A binder at this site on a DsrE family protein from Thermoplasmatales faces a mixed surface. Helices, loops and a stretch of strand set nonpolar isoleucine and methionine side chains among glutamates, lysines and a glutamine. The problem is to cover the greasy parts without stranding the polar groups, which need either water or a partner.

The target sequence is: MADKALVIISSGEEAREKALTGIMYAVNAVKYKWLDDVRIIFFGPSEKLILSDDDEIRGNIEVIQKAGIIPTACAAIARDEGIEPKLIEMGIKVEYVGSIISSLIKEGYAVLTF

The starting binder, a nanobody, is: QVQLVESGGALVQPGGSLRLSCAASGFILNIGLLRWYRQAPGKEREWVAGMYLKSGRTSYEDSVKGRFTISRDDARNTVYLQMNSLKPEDTAVYYCNVVNRDDYWGQGTQVTVSS

Modelled complex:
Amino acid sequence: MADKALVIISSGEEAREKALTGIMYAVNAVKYKWLDDVRIIFFGPSEKLILSDDDEIRGNIEVIQKAGIIPTACAAIARDEGIEPKLIEMGIKVEYVGSIISSLIKEGYAVLTF
Amino acid sequence: QVQLVESGGALVQPGGSLRLSCAASGFILNIGLLRWYRQAPGKEREWVAGMYLKSGRTSYEDSVKGRFTISRDDARNTVYLQMNSLKPEDTAVYYCNVVNRDDYWGQGTQVTVSS
């Protein structure tokens, strides 16, 4: 049974409530220590959504970062959209995520997608 | 060679002060997130404070607010953690971490607060 989760947030502005639900789950799982480890990857339209001037989104990302987690965004999408520098300014690591996701699956992380 | 090096850890009495340094070589401390962590013996590493390097915005863990302050010296490519009113529970190895395009960690510096 997995005691670690990878939360992949793909939904963007078009499905904003779904993205916020995934972020909220990751925040609460970290905050209340529901799991031994929680990782978060922004993979898709969510990479632009998290750059909005939304206090809820920024506040939630700060909670994750304070817990010692490094949120990651997909480099391919970030570069195609020209948003990589803004993501880095927010303290979000920008990497090709395919191998990272695969490695976490091999380590026994349960994958949740939003 | 790319690295972060912490320094300034020492043995101090309760109520004392220390200033830790985090010096970067091989890259510039101008973008990304710099964080201070600490790890006491037998405990998990915990976040202490952070600075968003471009904006200069800082944040602090509740138990250190008002006592610890992050500052920077761009000419020396160094970030500092000023620690005042030190308590025995601040005893730990303190680590500097920077996340920009890569994820960098220093080797840590020991702070011991004991009478």
């Amino acid at each position: 049974m997995a005691d670690k989760a990878l939360v992949i947030i793909s939904s963007g502005e078009e499905a904003r409530e779904k993205a916020l639900t995934g972020i909220m789950y990751a925040v609460n799982a970290v905050k209340y220590k529901w799991l031994d480890d929680v990782r978060i990857i922004f993979f898709g339209p969510s990479e632009k959504l998290i750059l909005s001037d939304d206090d809820e989104i920024r506040g939630n990302i700060e909670v994750i970062q304070k817990a010692g987690i490094i949120p990651t965004a997909c480099a391919a999408i970030a570069r195609d959209e020209g948003i990589e520098p803004k993501l880095i300014e927010m303290g979000i690591k920008v990497e090709y995520v395919g191998s990272i996701i695969s490695s976490l699956i091999k380590e026994g992380y349960a994958v949740l997608t939003f | 060679q790319v690295q972060l090096v912490e320094s300034g850890g020492a043995l101090v009495q309760p109520g004392g002060s220390l200033r830790l340094s985090c010096a970067a070589s091989g890259f510039i401390l101008n973008i990304g997130l710099l964080r201070w962590y600490r790890q006491a013996p037998g405990k998990e590493r915990e976040w202490v404070a952070g600075m968003y390097l471009k904006s200069g915005r800082t944040s602090y863990e509740d138990s250190v607010k008002g006592r610890f302050t992050i500052s920077r010296d761009d000419a020396r490519n160094t970030v500092y953690l000023q620690m005042n009113s030190l308590k025995p529970e601040d005893t730990a190895v303190y680590y500097c971490n920077v996340v920009n395009r890569d994820d960098y960690w220093g080797q840590g510096t020991q702070v011991t607060v004991s009478s």

Numbering runs sequentially along each chain and follows no antibody scheme. All structures and outcomes here are computed predictions, untested by experiment. Each round mutates the best design so far, called the parent sequence.

## Round 1: G32R/R57K

The binder with G32R/R57K is expected to bind less avidly than the parent sequence. In the parent, CDR1 Gly32 grazes target Ile88 and Glu89, and CDR2 Arg57 forms a salt bridge with target Glu62. The variant cannot be placed reliably. Arginine may crowd position 32, but either mutation could be responsible.

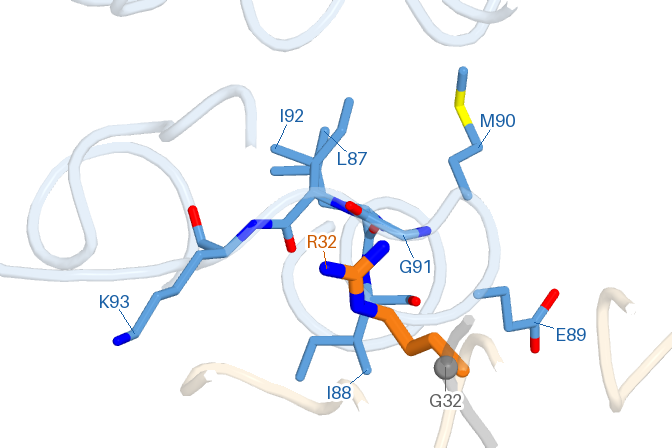
G32R is overlaid on the parent's pose near target Ile88 and Glu89, with the old side chain gray, the new one orange and target residues blue. Each close-up shows one of several predicted models, with close polar atoms joined by dashes; only those that persist from model to model count as bonds in the text.

## Round 2: K54E

With K54E, the verdict is that predicted binding worsens. CDR2 Lys54 lies against target Glu89 and forms a salt bridge with it. No dependable pose emerges for the mutant, but glutamate would plausibly turn that attraction into repulsion.

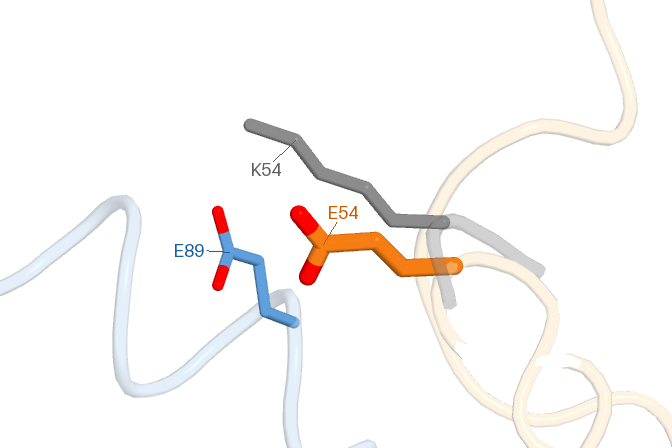
K54E is shown with target Glu89.

## Round 3: D103R

D103R makes for a worse binder in the prediction. CDR3 Asp103 rests on target Ile70, and the arginine's contacts are uncertain. A long, positive side chain may sit poorly near target Lys93.

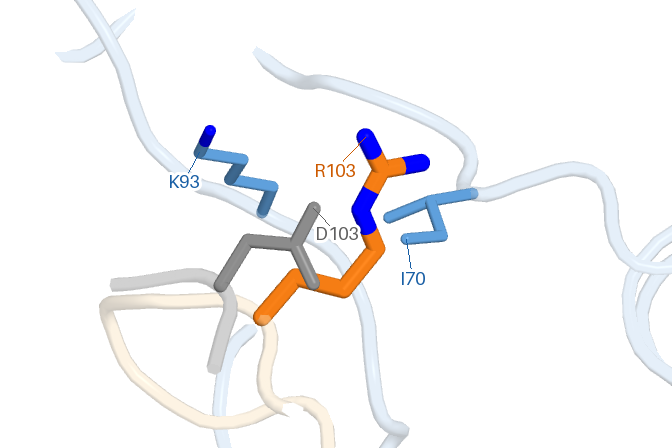
D103R is shown with target Ile70 and Lys93.

## Round 4: G32K/D103P

The short version for G32K/D103P is that worse binding is expected. Lysine adds bulk where binder Gly32 skims target Ile88 and Glu89, while proline constrains the backbone where binder Asp103 meets target Ile70. Either could disturb the fit, and the variant's placement is unresolved.

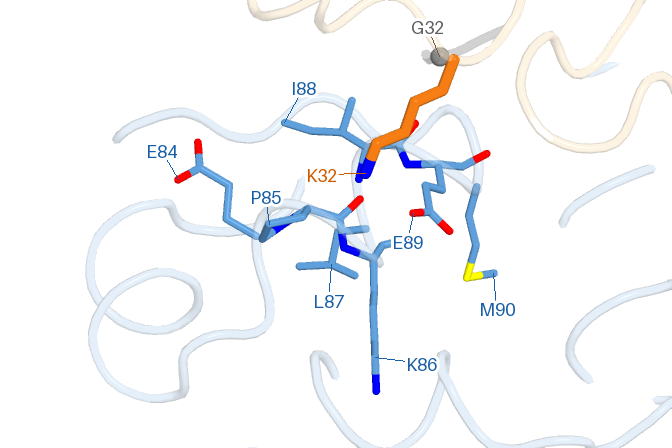
G32K is overlaid on the parent's pose beside target residues Glu84 to Met90.

## Round 5: D103F

The D103F variant is predicted to lose affinity. Phenylalanine might seem a better partner than aspartate for target Ile70, yet no convincing complex results. Together with D103R, this suggests that the acidic group is useful here.

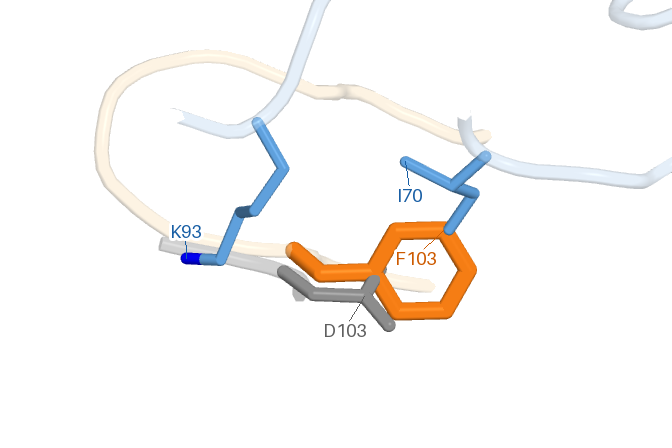
D103F is shown with target Ile70 and Lys93.

## Round 6: V99Q

For the binder carrying V99Q, the modelled association is disfavored relative to the parent sequence. CDR3 Val99 nestles against target Ile70 and Lys93. The new geometry is uncertain, but a polar amide probably suits this spot less well than a compact hydrocarbon. The starting design remains the parent.

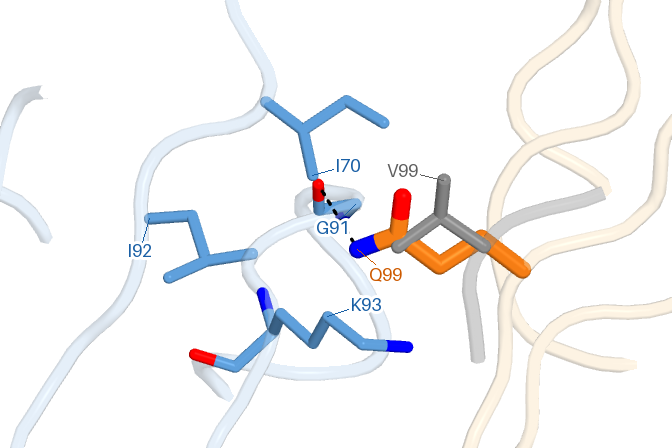
V99Q is shown with target Ile70, Gly91, Ile92 and Lys93.

## Round 7: R57E/R101G

The binder with R57E/R101G is expected to bind far more avidly than the parent sequence. Binder Arg57 gives up its salt bridge to target Glu62, and Glu57 finds no lasting partner. CDR3 Arg101 gives up its salt bridge to target Glu84 and its contact with Ile88, but Gly101 forms a backbone-to-backbone hydrogen bond with target Val94.

Elsewhere, binder Arg35, Val99 and Asp103 gain contact with target Gln65, Ile92 and Lys93, respectively, while binder Tyr52 loses its hydrogen bond to Gln65. Glycine may let CDR3 settle along the target strand, although this round cannot separate the mutations. Both are carried forward.

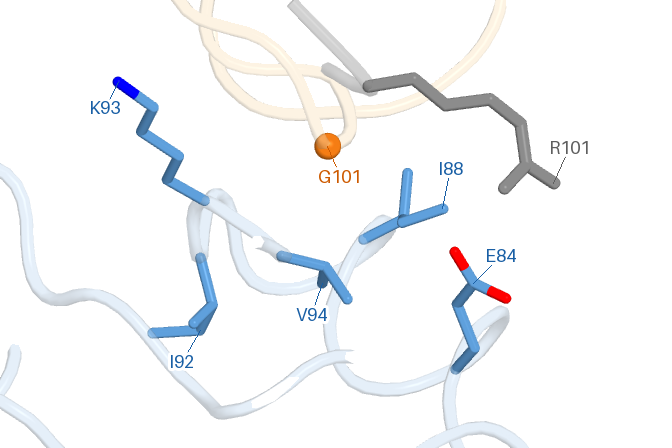
R101G is shown with target Glu84, Ile88, Ile92, Lys93 and Val94.

## Round 8: I31T/D103E

With I31T/D103E, the computed verdict is improved binding. CDR1 Ile31 touches target Ile88 and Glu89, whereas threonine keeps only Ile88. Binder Glu103 retains the aspartate's contacts with target Ile70 and Lys93 and adds a salt bridge to that lysine. Its extra methylene plausibly supplies the reach, though the gain belongs to the pair. Both join the parent sequence.

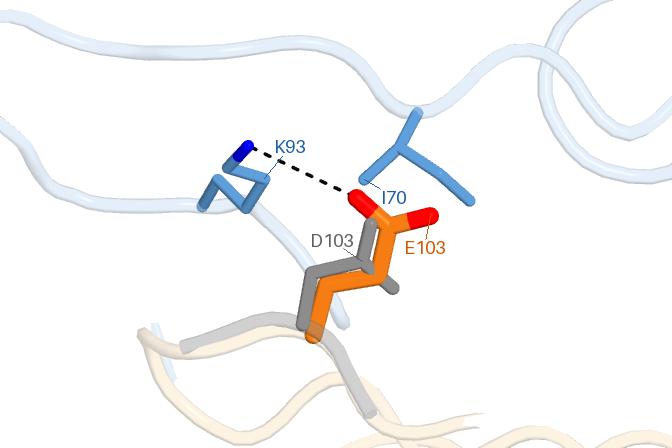
D103E is shown with target Ile70 and Lys93.

## Round 9: V99I/D102E

V99I/D102E is predicted to make a worse binder. Binder Ile99 meets the same target residues as valine: Ile70, Gly91, Ile92 and Lys93. CDR3 Asp102 only brushes Lys93, and Glu102 has no persistent contact. Among several shifts elsewhere, binder Tyr52 moves its hydrogen bond from target Glu62 to Gln65, and binder Glu57 approaches the like-charged Glu62. The contacts do not single out a cause.

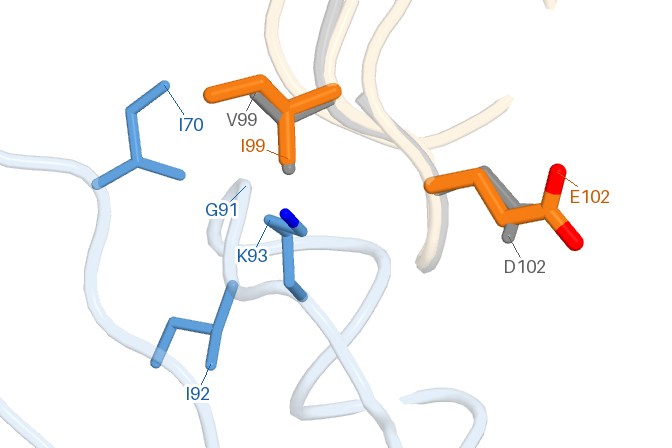
V99I/D102E is shown with target Ile70, Gly91, Ile92 and Lys93.

## Round 10: Y52N

For Y52N, the forecast in brief is worse binding. CDR2 Tyr52 hydrogen-bonds to target Glu62 and leans on Met90, while asparagine merely grazes Glu89. Binder Leu33 picks up contact with Met90, but binder Arg35 loses its hydrogen bond to the backbone of target Gln65. Asparagine seems too short to do the tyrosine's work.

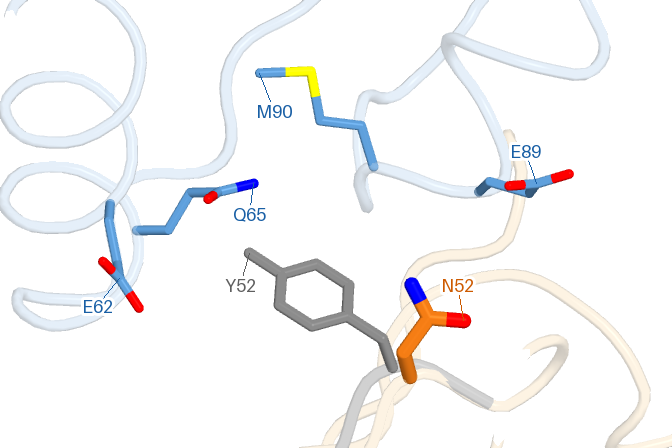
Y52N is shown with target Glu62, Gln65, Glu89 and Met90.

## Round 11: R35E/V99I

The R35E/V99I variant suffers a large loss of predicted affinity. In the parent, CDR1 Arg35 lies against target Gln65 and hydrogen-bonds to its backbone, while binder Val99 covers the patch around target Ile70. The variant has no trustworthy pose. Glutamate may be unwelcome near backbone carbonyl oxygens, but the larger isoleucine could also contribute.

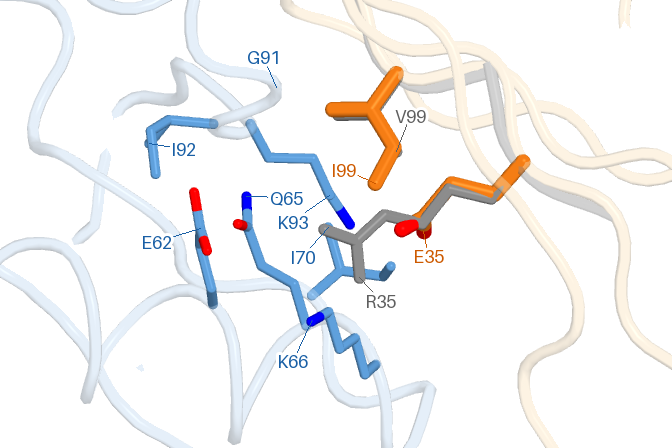
R35E/V99I is overlaid on the parent's pose, with target residues including Gln65, Ile70 and Lys93.

## Round 12: Y52M

With Y52M, the computed association is less favorable than for the parent sequence. Methionine keeps the contact with target Met90 but cannot replace the hydrogen bond to Glu62, and packing shifts in CDR1. Nonpolar contact alone appears insufficient, so tyrosine's hydroxyl, its rigid ring or both probably matter.

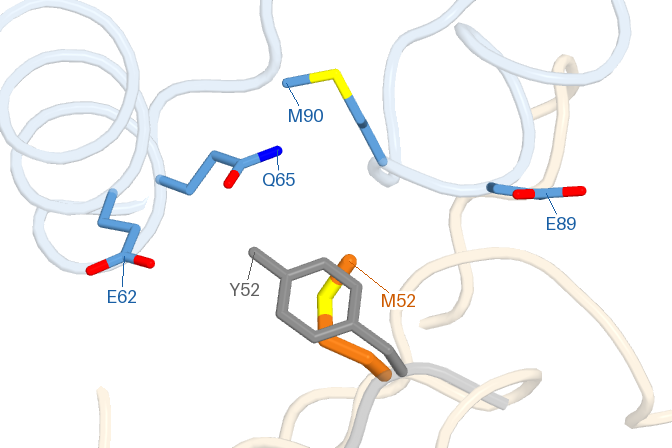
Y52M is shown with target Glu62, Gln65, Glu89 and Met90.

## Round 13: G32L/Y52A

The binder with G32L/Y52A is expected to bind far less avidly than the parent sequence. Alanine removes the ring and hydroxyl that meet target Met90 and Glu62, while leucine adds bulk where glycine lies near target Ile88 and Glu89. A gap and a clash are both plausible, but the complex is too uncertain to confirm either.

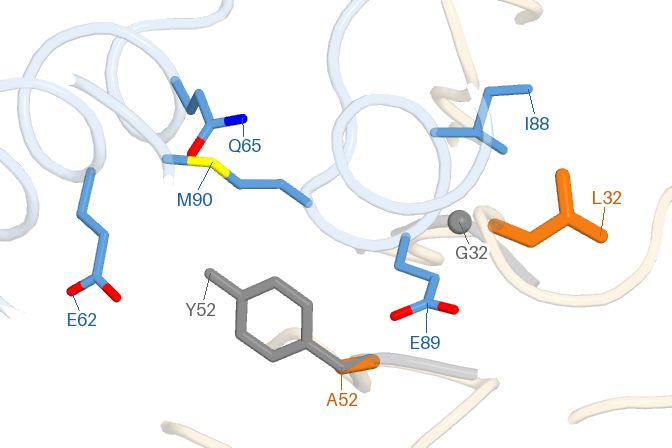
G32L/Y52A is overlaid on the parent's pose with target Glu62, Gln65, Ile88, Glu89 and Met90.

## Round 14: S59L

For S59L, the verdict is that predicted binding improves. CDR2 Ser59 has no stable contact, whereas leucine reaches target Glu62 and Gln65. Even polar side chains have hydrocarbon stems, which probably offer leucine a surface to rest on.

Binder Leu33 also gains contact with Gln65, and binder Thr31 leaves target Ile88. Binder Arg35 trades its earlier hold on Gln65 for hydrogen bonds to that residue's side chain and the backbone of target Gly91. S59L is kept.

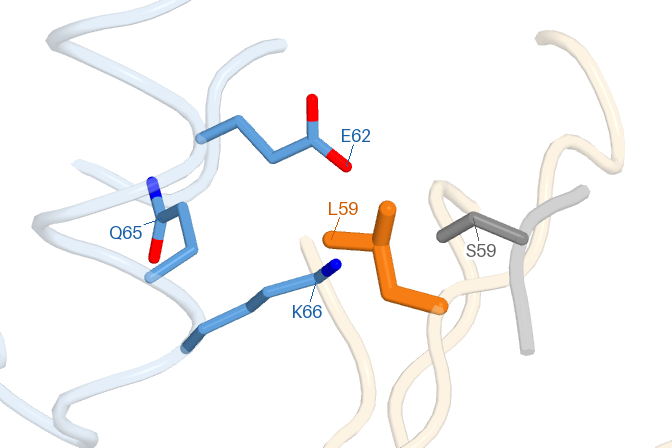
S59L is shown with target Glu62, Gln65 and Lys66.

## Round 15: G101T

G101T makes for a much worse binder in the prediction. The backbone hydrogen bond between binder Gly101 and target Val94 disappears, and threonine scarcely reaches target Ile88. Binder Arg35 and Tyr37 lose hydrogen bonds too. Since neither arginine nor threonine pairs with the strand, that approach probably depends on glycine's small size or backbone freedom.

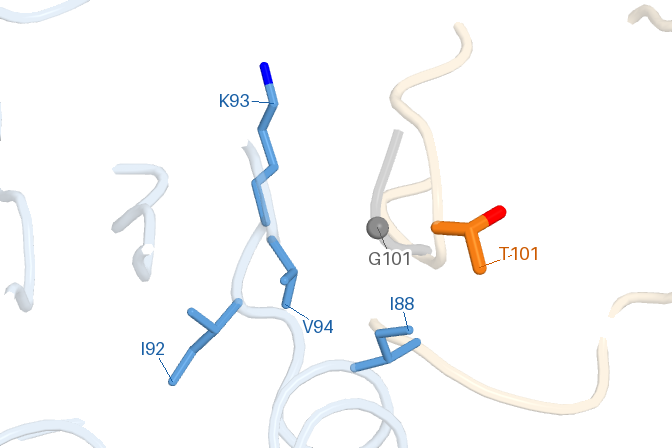
G101T is shown with target Ile88, Ile92, Lys93 and Val94.

## Round 16: R35S

The short version for R35S is that better binding is expected. Binder Arg35 hydrogen-bonds to target Gln65 and the Gly91 backbone, while serine makes no sustained contact. Binder Tyr52 now lies against target Glu62 and Gln65 and hydrogen-bonds to the latter. Framework Tyr37 loses its hydrogen bond to the backbone of target Gly68, and binder Trp47 loses contact with that glycine. Removing the long arginine may let Tyr52 fit the helix well enough to outweigh these losses. R35S is kept.

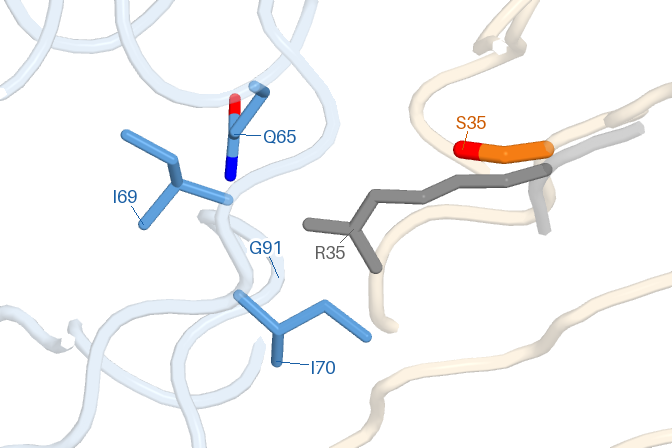
R35S is shown with target Gln65, Ile69, Ile70 and Gly91.

## What the target wants

The best design carries I31T/R35S/R57E/S59L/R101G/D103E and is predicted to bind far better than the start, with a confidently modelled interface.

Its sequence is: QVQLVESGGALVQPGGSLRLSCAASGFILNTGLLSWYRQAPGKEREWVAGMYLKSGETLYEDSVKGRFTISRDDARNTVYLQMNSLKPEDTAVYYCNVVNGDEYWGQGTQVTVSS

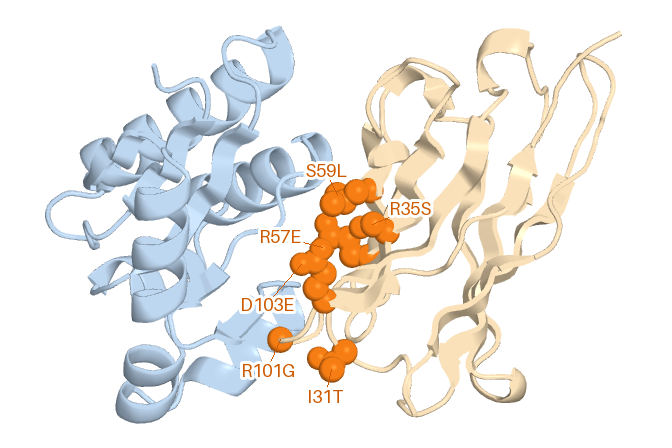
The whole final complex shows the target in pale blue and the binder in pale orange, with side chains that differ from the start as orange spheres.

In CDR3, the predictions favor glycine at 101, whose backbone pairs with target Ile92 and Val94. Beside it they favor compact, nonpolar Val99 against target Ile70, and an acid at 103 long enough to reach target Lys93.

Against the helices, they favor Tyr52 spanning target Glu62, Gln65 and Met90, positive Lys54 opposite target Glu89, and nonpolar Leu59 on Glu62. Binder Leu33, Tyr37 and Trp47 complete the packing around target Gln65, Lys66 and Gly68, with a small serine preferred at binder position 35. Binder Thr31 and Glu57 are less certain choices, since neither is tested alone and Glu57 ends up near a like charge.

The predictions argue against an acid at binder position 54, glutamine at 99, arginine or phenylalanine at 103, and replacing Tyr52 or Gly101. Bulk at 32 and an acid at 35 also look unfavorable, though that evidence comes only from paired mutations.